Fitting a nanobody to the minor tail protein of Caudoviricetes

A protein surface that mixes exposed hydrophobic groups with acids and bases poses an awkward chemical problem: a binder must cover the oily parts while accommodating the charges beside them. The site considered here, formed by strands and loops of a minor tail protein from Caudoviricetes, is such a surface, and the binder is a 116-residue nanobody. Every structure and binding effect described below is predicted by computation rather than measured.

The target sequence is: MIDAVTASLLNGDHIGHIIEFDWLFPASLVKARVSGELREIHHASEGYVDVWLSNSASGEKEEFSIYVGKKVDVHT

The starting nanobody is: EVQLVESGGGLVQPGRSLTLSCAASGFTVILKDTGWYRQAPGKQRELVAAILPKKIYYADSVKGRFTISRDNAKNSIYLQMNSLRPEDTALYYCAAYDSVTDELYWGQGTQVTVSS

Residues are numbered sequentially along each chain, without an antibody numbering scheme. In the starting model, the nanobody's framework rests against target Pro26, Ala27 and Leu29. Of its binding loops, CDR1 meets target Tyr67, CDR2 reaches target Pro26, Tyr48, Asp50 and Glu63, and CDR3 extends from target Asp22, Leu24 and Lys31 to Tyr67 and Lys70. Each candidate is made from, and compared with, the parent sequence, meaning the best design so far.

The first candidate carries Val100Glu in CDR3, which is expected to help. Valine lies against target Tyr67, whereas glutamate rests on target Gly69. Binder Ser99 also gains a hydrogen bond to target Lys70, and binder Pro53 meets target Ile66. An acid may suit this neighborhood because target Lys70 and Lys71 are nearby. This candidate becomes the parent sequence.

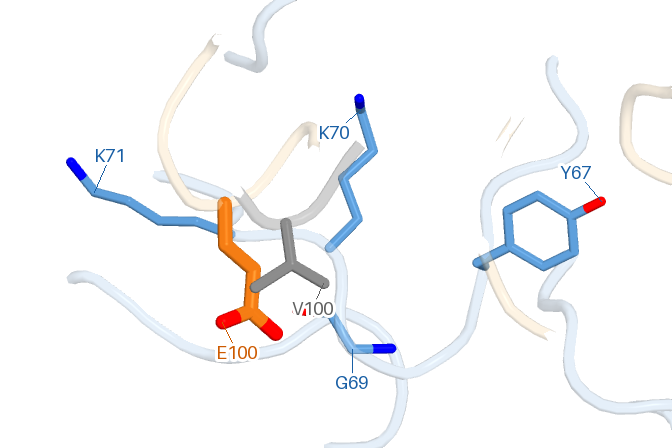
Val100Glu is shown with the old side chain in gray, the new one in orange, and target Tyr67, Gly69, Lys70 and Lys71 in blue. Each close-up shows one of several predicted models, with close polar atoms joined by dashes; some don't hold up in repeat predictions, and the text doesn't count them.

Leu31Gly in CDR1 is expected to make little difference. Leucine touches target Gly47 and Tyr67, while glycine only grazes Tyr67. Since a whole side chain can go without evident cost, its contacts probably contribute little on balance. The parent sequence keeps leucine.

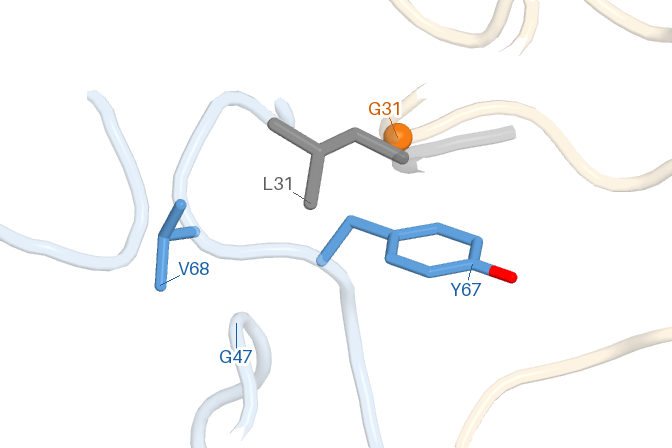
Leu31Gly is shown beside target Gly47, Tyr67 and Val68.

The combination Leu31Gly/Thr101Ile/Asp102Asn is expected to help. Glycine again gives up most of the leucine's contact, and neither residue at CDR3 position 101 engages the target steadily. Binder Asp102 forms a salt bridge with target Lys31 but lies close to the like charge of target Asp22. Neutral asparagine sacrifices the bridge, fits against both residues and retains a backbone hydrogen bond to Lys31. Relief of repulsion is a plausible explanation, although this comparison cannot apportion credit. All three mutations enter the parent sequence.

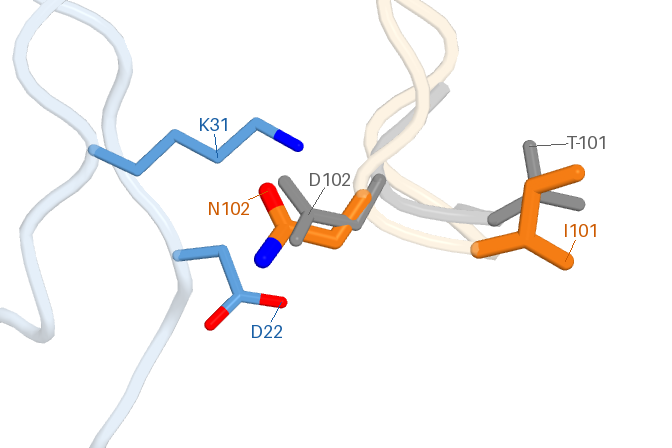
Asp102Asn and Thr101Ile appear with target Asp22 and Lys31.

Ser99Lys in CDR3 is expected to hurt badly. Serine sits against target Lys70, but with lysine in its place the nanobody cannot be positioned with confidence. A long, positive side chain beside another lysine could cause repulsion or crowding, though no reliable structure supports either account. The mutation is discarded.

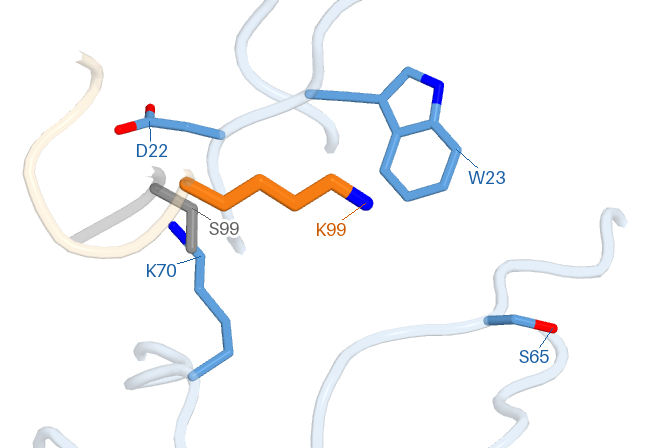
Ser99Lys is drawn with target Asp22, Trp23, Ser65 and Lys70.

Leu52Tyr/Tyr57His/Leu104Phe is expected to hurt severely. In CDR2, tyrosine at 52 preserves the contact with target Pro26, but histidine at 57 loses its hold on that proline. In CDR3, phenylalanine covers target Leu24 and Leu29 as leucine does. Binder Pro53 also leaves target Ile66. Aromatic rings pair well with proline, so losing Tyr57 may matter, as may the added bulk elsewhere. The parent sequence stands.

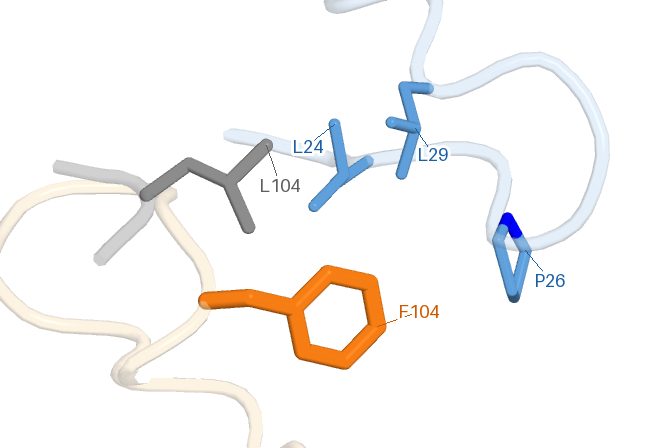
Leu104Phe is shown with target Leu24, Pro26 and Leu29.

Made alone, the reversal Asn102Asp is expected to hurt. Aspartate recovers the salt bridge to target Lys31, but again places a negative charge beside target Asp22, and here the backbone hydrogen bond to Lys31 is absent. This isolates a preference for asparagine, which is retained. A salt bridge apparently need not pay when a like charge adjoins its partner.

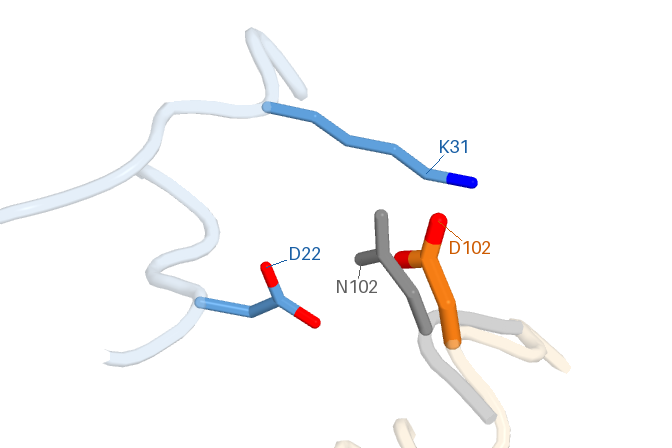
Asn102Asp is shown beside target Asp22 and Lys31.

Together, Gly31Leu/Tyr97Phe/Leu104Phe are expected to hurt. The restored leucine merely brushes target Tyr67. In CDR3, Phe97 stays on target Leu24, Phe104 stays on target Leu24 and Leu29, and both rings now reach target Lys31. The contacts do not explain the decline, but they show that more contact need not mean a better design. None of these mutations is kept.

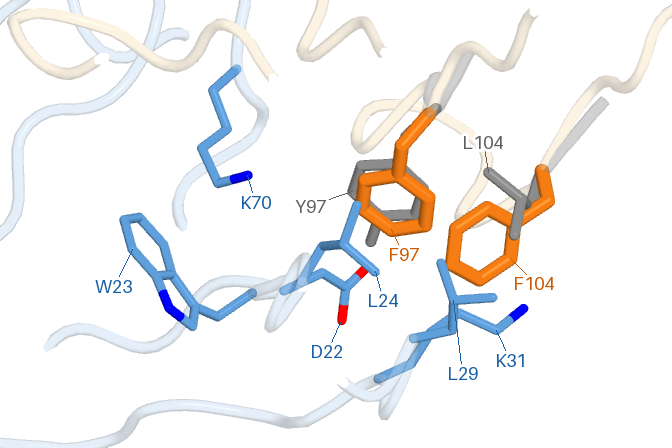
Leu104Phe and Tyr97Phe appear with target residues including Leu24, Leu29 and Lys31.

Leu52Ile/Ser99Asp is expected neither to help nor to hurt. Binder residue 52 shifts from target Pro26 to Trp23, while the new aspartate touches target Tyr67 and forms a salt bridge with target Lys70. Binder Lys32 settles against target Tyr67, but binder Pro53 leaves target Ile66 and Tyr67. Gains and losses may cancel, and the parent sequence is unchanged.

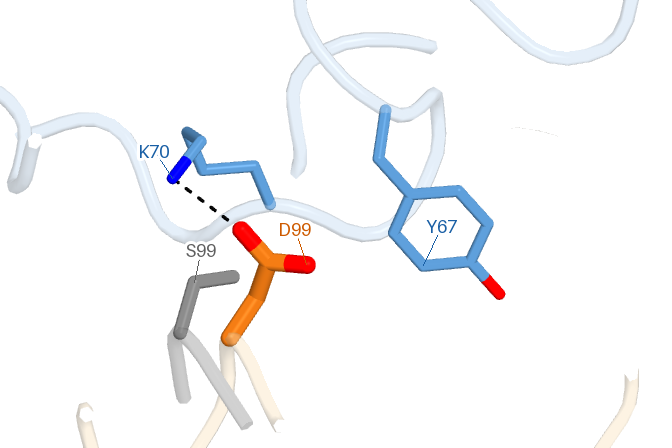
Ser99Asp is drawn beside target Tyr67 and Lys70.

The set Leu52Ile/Tyr57Ser/Asn102Asp is expected to hurt greatly. Both CDR2 positions lose target Pro26 without finding another steady partner, and Asp102 brings back its conflict with target Asp22 along with its bridge to target Lys31. Because Asn102Asp alone costs less, uncovering the proline probably adds to the penalty. The candidate is set aside.

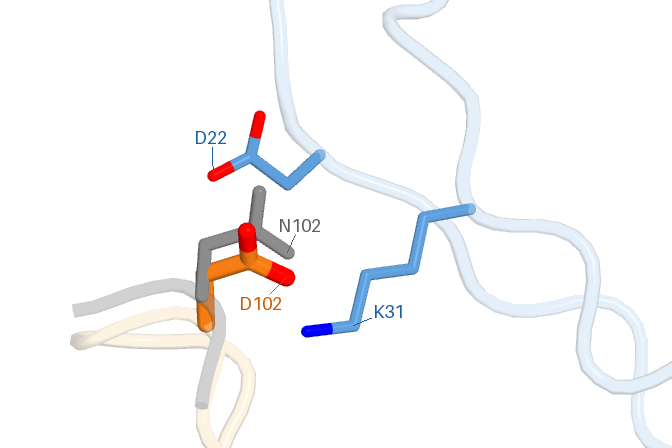
Asn102Asp appears with target Asp22 and Lys31.

Gly31Phe/Ile51Ala/Lys54Leu is expected to hurt by a wide margin. Phenylalanine reaches target Gly47 and Tyr67, while alanine loses a marginal contact with Tyr67. Binder Leu52 moves to target Trp23, and binder Ala50 takes up target Pro26. The clearest chemical loss is at CDR2 position 54, where leucine still touches target Tyr48 and Ser65 but cannot replace lysine's salt bridges to target Asp50 and Glu63. That is a likely cause, though not isolated here, and the parent sequence is retained.

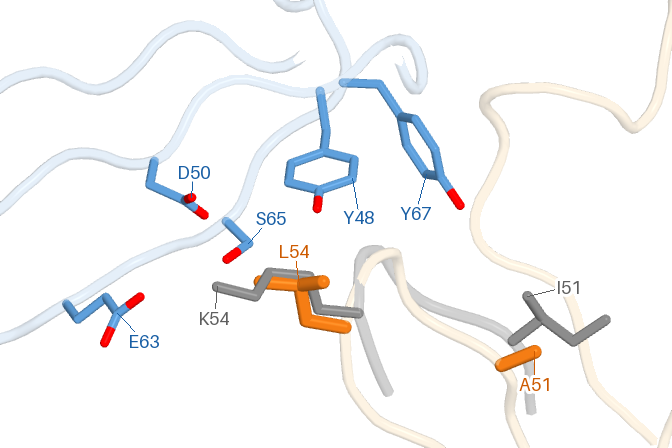
Lys54Leu and Ile51Ala are shown with target Tyr48, Asp50, Glu63, Ser65 and Tyr67.

In combination, Gly31Asp/Lys54Leu/Glu103Tyr are expected to hurt. Aspartate lies against target Tyr67, tyrosine at 103 skims target Lys31 as glutamate does, and binder Leu52 and Tyr97 gain contact with target Trp23. Leucine again forfeits the bridges to target Asp50 and Glu63, a loss that the added packing seemingly cannot repay. These mutations are dropped.

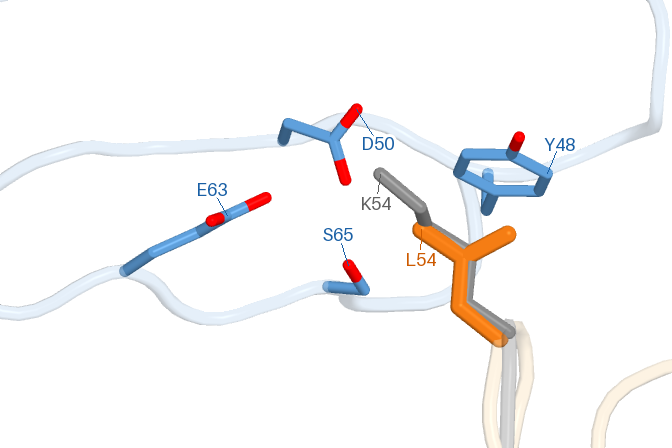
Lys54Leu is drawn with target Tyr48, Asp50, Glu63 and Ser65.

From Glu103Asp in CDR3, no appreciable change is expected. The shorter acid turns a glancing contact with target Lys31 into a salt bridge, but binder Lys54 leaves target Ser65 and binder Ser99 leaves target Lys70. Those losses, or the cost of stripping water from charged groups, may offset the gain. Glutamate stays.

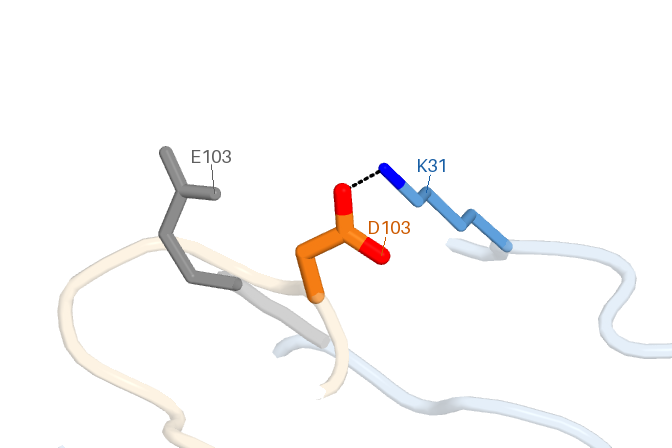
Glu103Asp is shown beside target Lys31.

The pair Asp33Tyr/Asn102Tyr is expected to hurt substantially. In CDR1, Asp33 hardly reaches target Tyr67, whereas tyrosine lies on target Leu24 and Pro26 and hydrogen bonds to the Leu24 backbone. Binder Tyr102 stays against target Asp22 and adds a hydrogen bond to target Arg33; it keeps the backbone bond to target Lys31 but loses the packing there. Among other shifts, binder Pro53 and Ser99 leave target Tyr67 and Lys70, respectively. The large rings may disturb the fit, but the contacts give no clear explanation. Neither is adopted.

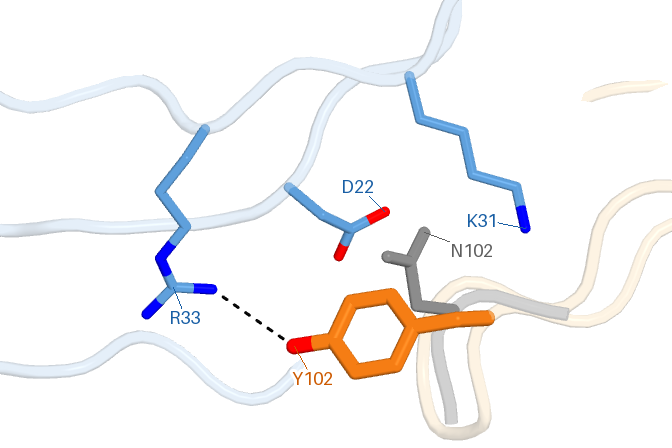
Asn102Tyr appears with target Asp22, Lys31 and Arg33.

On its own, Lys54Tyr is expected to hurt severely. Tyrosine maintains contact with target Tyr48 and Ser65, but the bridges to target Asp50 and Glu63 vanish. Binder Pro53 and Ser99 also lose packing, although binder Tyr97 gains target Trp23. Taken with the leucine candidates, this suggests that position 54 needs its positive charge and that packing is no substitute. Lysine remains.

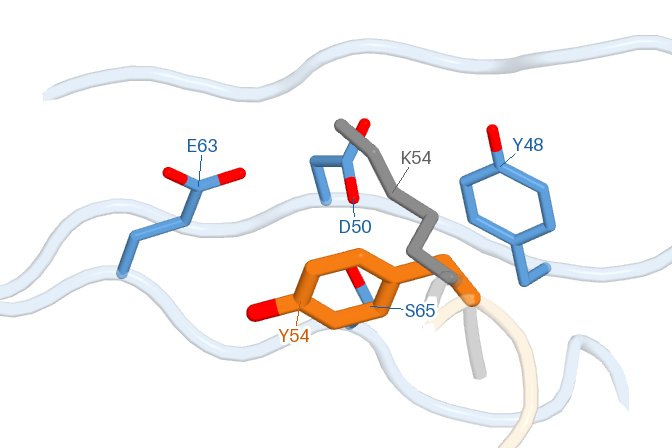
Lys54Tyr is shown with target Tyr48, Asp50, Glu63 and Ser65.

Lys32Arg/Glu100Asp is expected to help. In CDR1, lysine only grazes target Tyr67, whereas arginine, with its flat, donor-rich guanidinium group, lies against that tyrosine and hydrogen bonds to it. Either acid at 100 makes only faint contact with target Gly69 and Lys71. Binder Glu103 gains a salt bridge to target Lys31, binder Ala50 replaces Leu52 on target Pro26, and binder Pro53 leaves target Ile66 and Tyr67. Arginine offers the most visible explanation, but the two mutations are not tested separately. Both join the parent sequence.

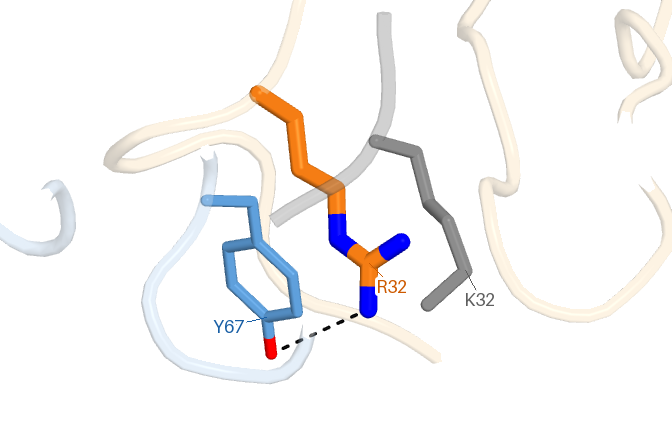
Lys32Arg is drawn beside target Tyr67.

In CDR2, Pro53Phe is expected to hurt greatly. Phenylalanine keeps proline's contacts with target Tyr48 and Ser65 and extends to target Ile66 and Tyr67, while binder Leu52 displaces Ala50 at target Pro26. Since broader contact brings no benefit, proline's compactness or its restraint of the loop backbone may be what matters. The parent sequence keeps proline.

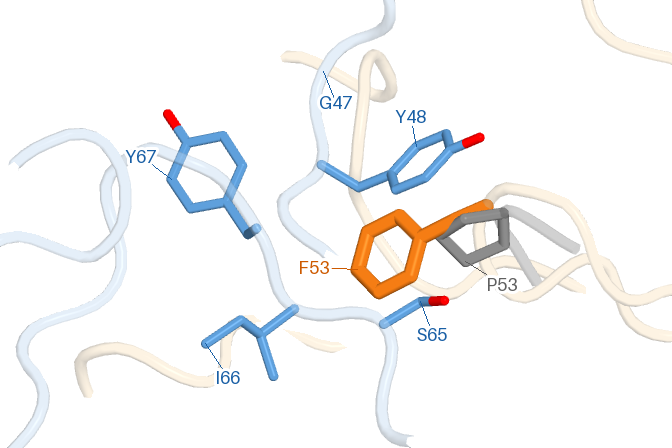
Pro53Phe appears with target Gly47, Tyr48, Ser65, Ile66 and Tyr67.

The mutations Thr28Val/Tyr97Val/Leu104Ile are expected to hurt badly. Valine at CDR1 position 28 makes firmer contact with target Tyr67, and isoleucine still covers target Leu24 and Leu29, but valine at 97 scarcely reaches Leu24. Binder Arg32 loses its hydrogen bond to target Tyr67, and binder Asn102 its backbone bond to target Lys31. Shorter or beta-branched side chains may alter how CDR3 sits. The candidate is not carried forward.

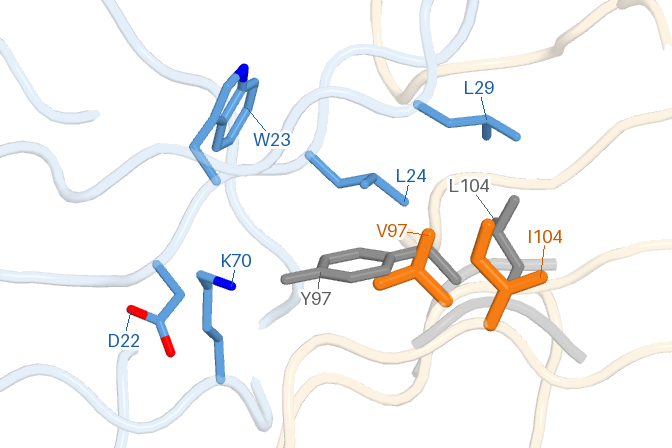
Leu104Ile and Tyr97Val are shown with target residues including Trp23, Leu24 and Leu29.

Arg32Met/Pro53Tyr/Ser99Tyr is expected to hurt severely. The parent residues engage target Tyr67, the Tyr48 and Ser65 patch, and Lys70, respectively. With all three replaced, no dependable arrangement of the complex emerges, so the damage cannot be traced to one mutation. The parent sequence stands.

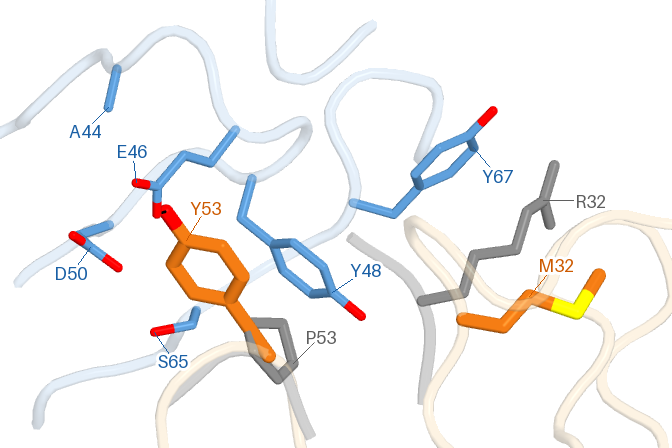
Pro53Tyr and Arg32Met are drawn with target residues including Tyr48, Ser65 and Tyr67.

The best design overall is therefore Leu31Gly/Lys32Arg/Val100Asp/Thr101Ile/Asp102Asn, which is predicted to be far better than the starting nanobody.

Its sequence is: EVQLVESGGGLVQPGRSLTLSCAASGFTVIGRDTGWYRQAPGKQRELVAAILPKKIYYADSVKGRFTISRDNAKNSIYLQMNSLRPEDTALYYCAAYDSDINELYWGQGTQVTVSS

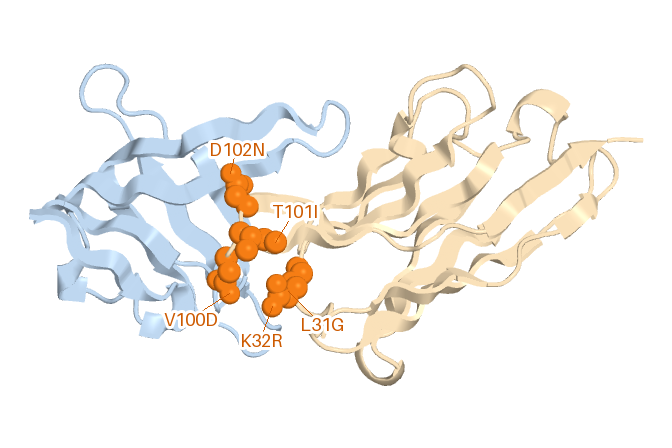
The final complex is shown with the target in pale blue, the binder in pale orange, and side chains that differ from the start as orange spheres.

Against this target, the predictions favor charges matched to their whole neighborhood. The clearest preferences are lysine at binder position 54, facing target Asp50 and Glu63, and neutral asparagine at 102, beside target Asp22 and Lys31. They also favor an acid over valine at 100 and, in company with Asp100, an arginine at 32 that hydrogen bonds to target Tyr67. Candidates that add salt bridges through aspartate at 99 or 103 show no net gain.

For shape, the predictions favor compact Pro53 against target Tyr48 and Ser65, and a small residue such as Ser99 beside target Lys70. The target's hydrophobic stretch from Leu24 to Leu29 is covered by binder Tyr57, Tyr97 and Leu104, whose value is inferred only from combined mutations, and by the untested Tyr37, Leu47, Ala50 and Trp106. Binder position 31 appears to need no side chain. The predictions argue against an uncharged residue at 54, aspartate at 102, lysine at 99, smaller side chains at 57 and 97, and added aromatic bulk, most clearly at 53, even when it touches more of the target.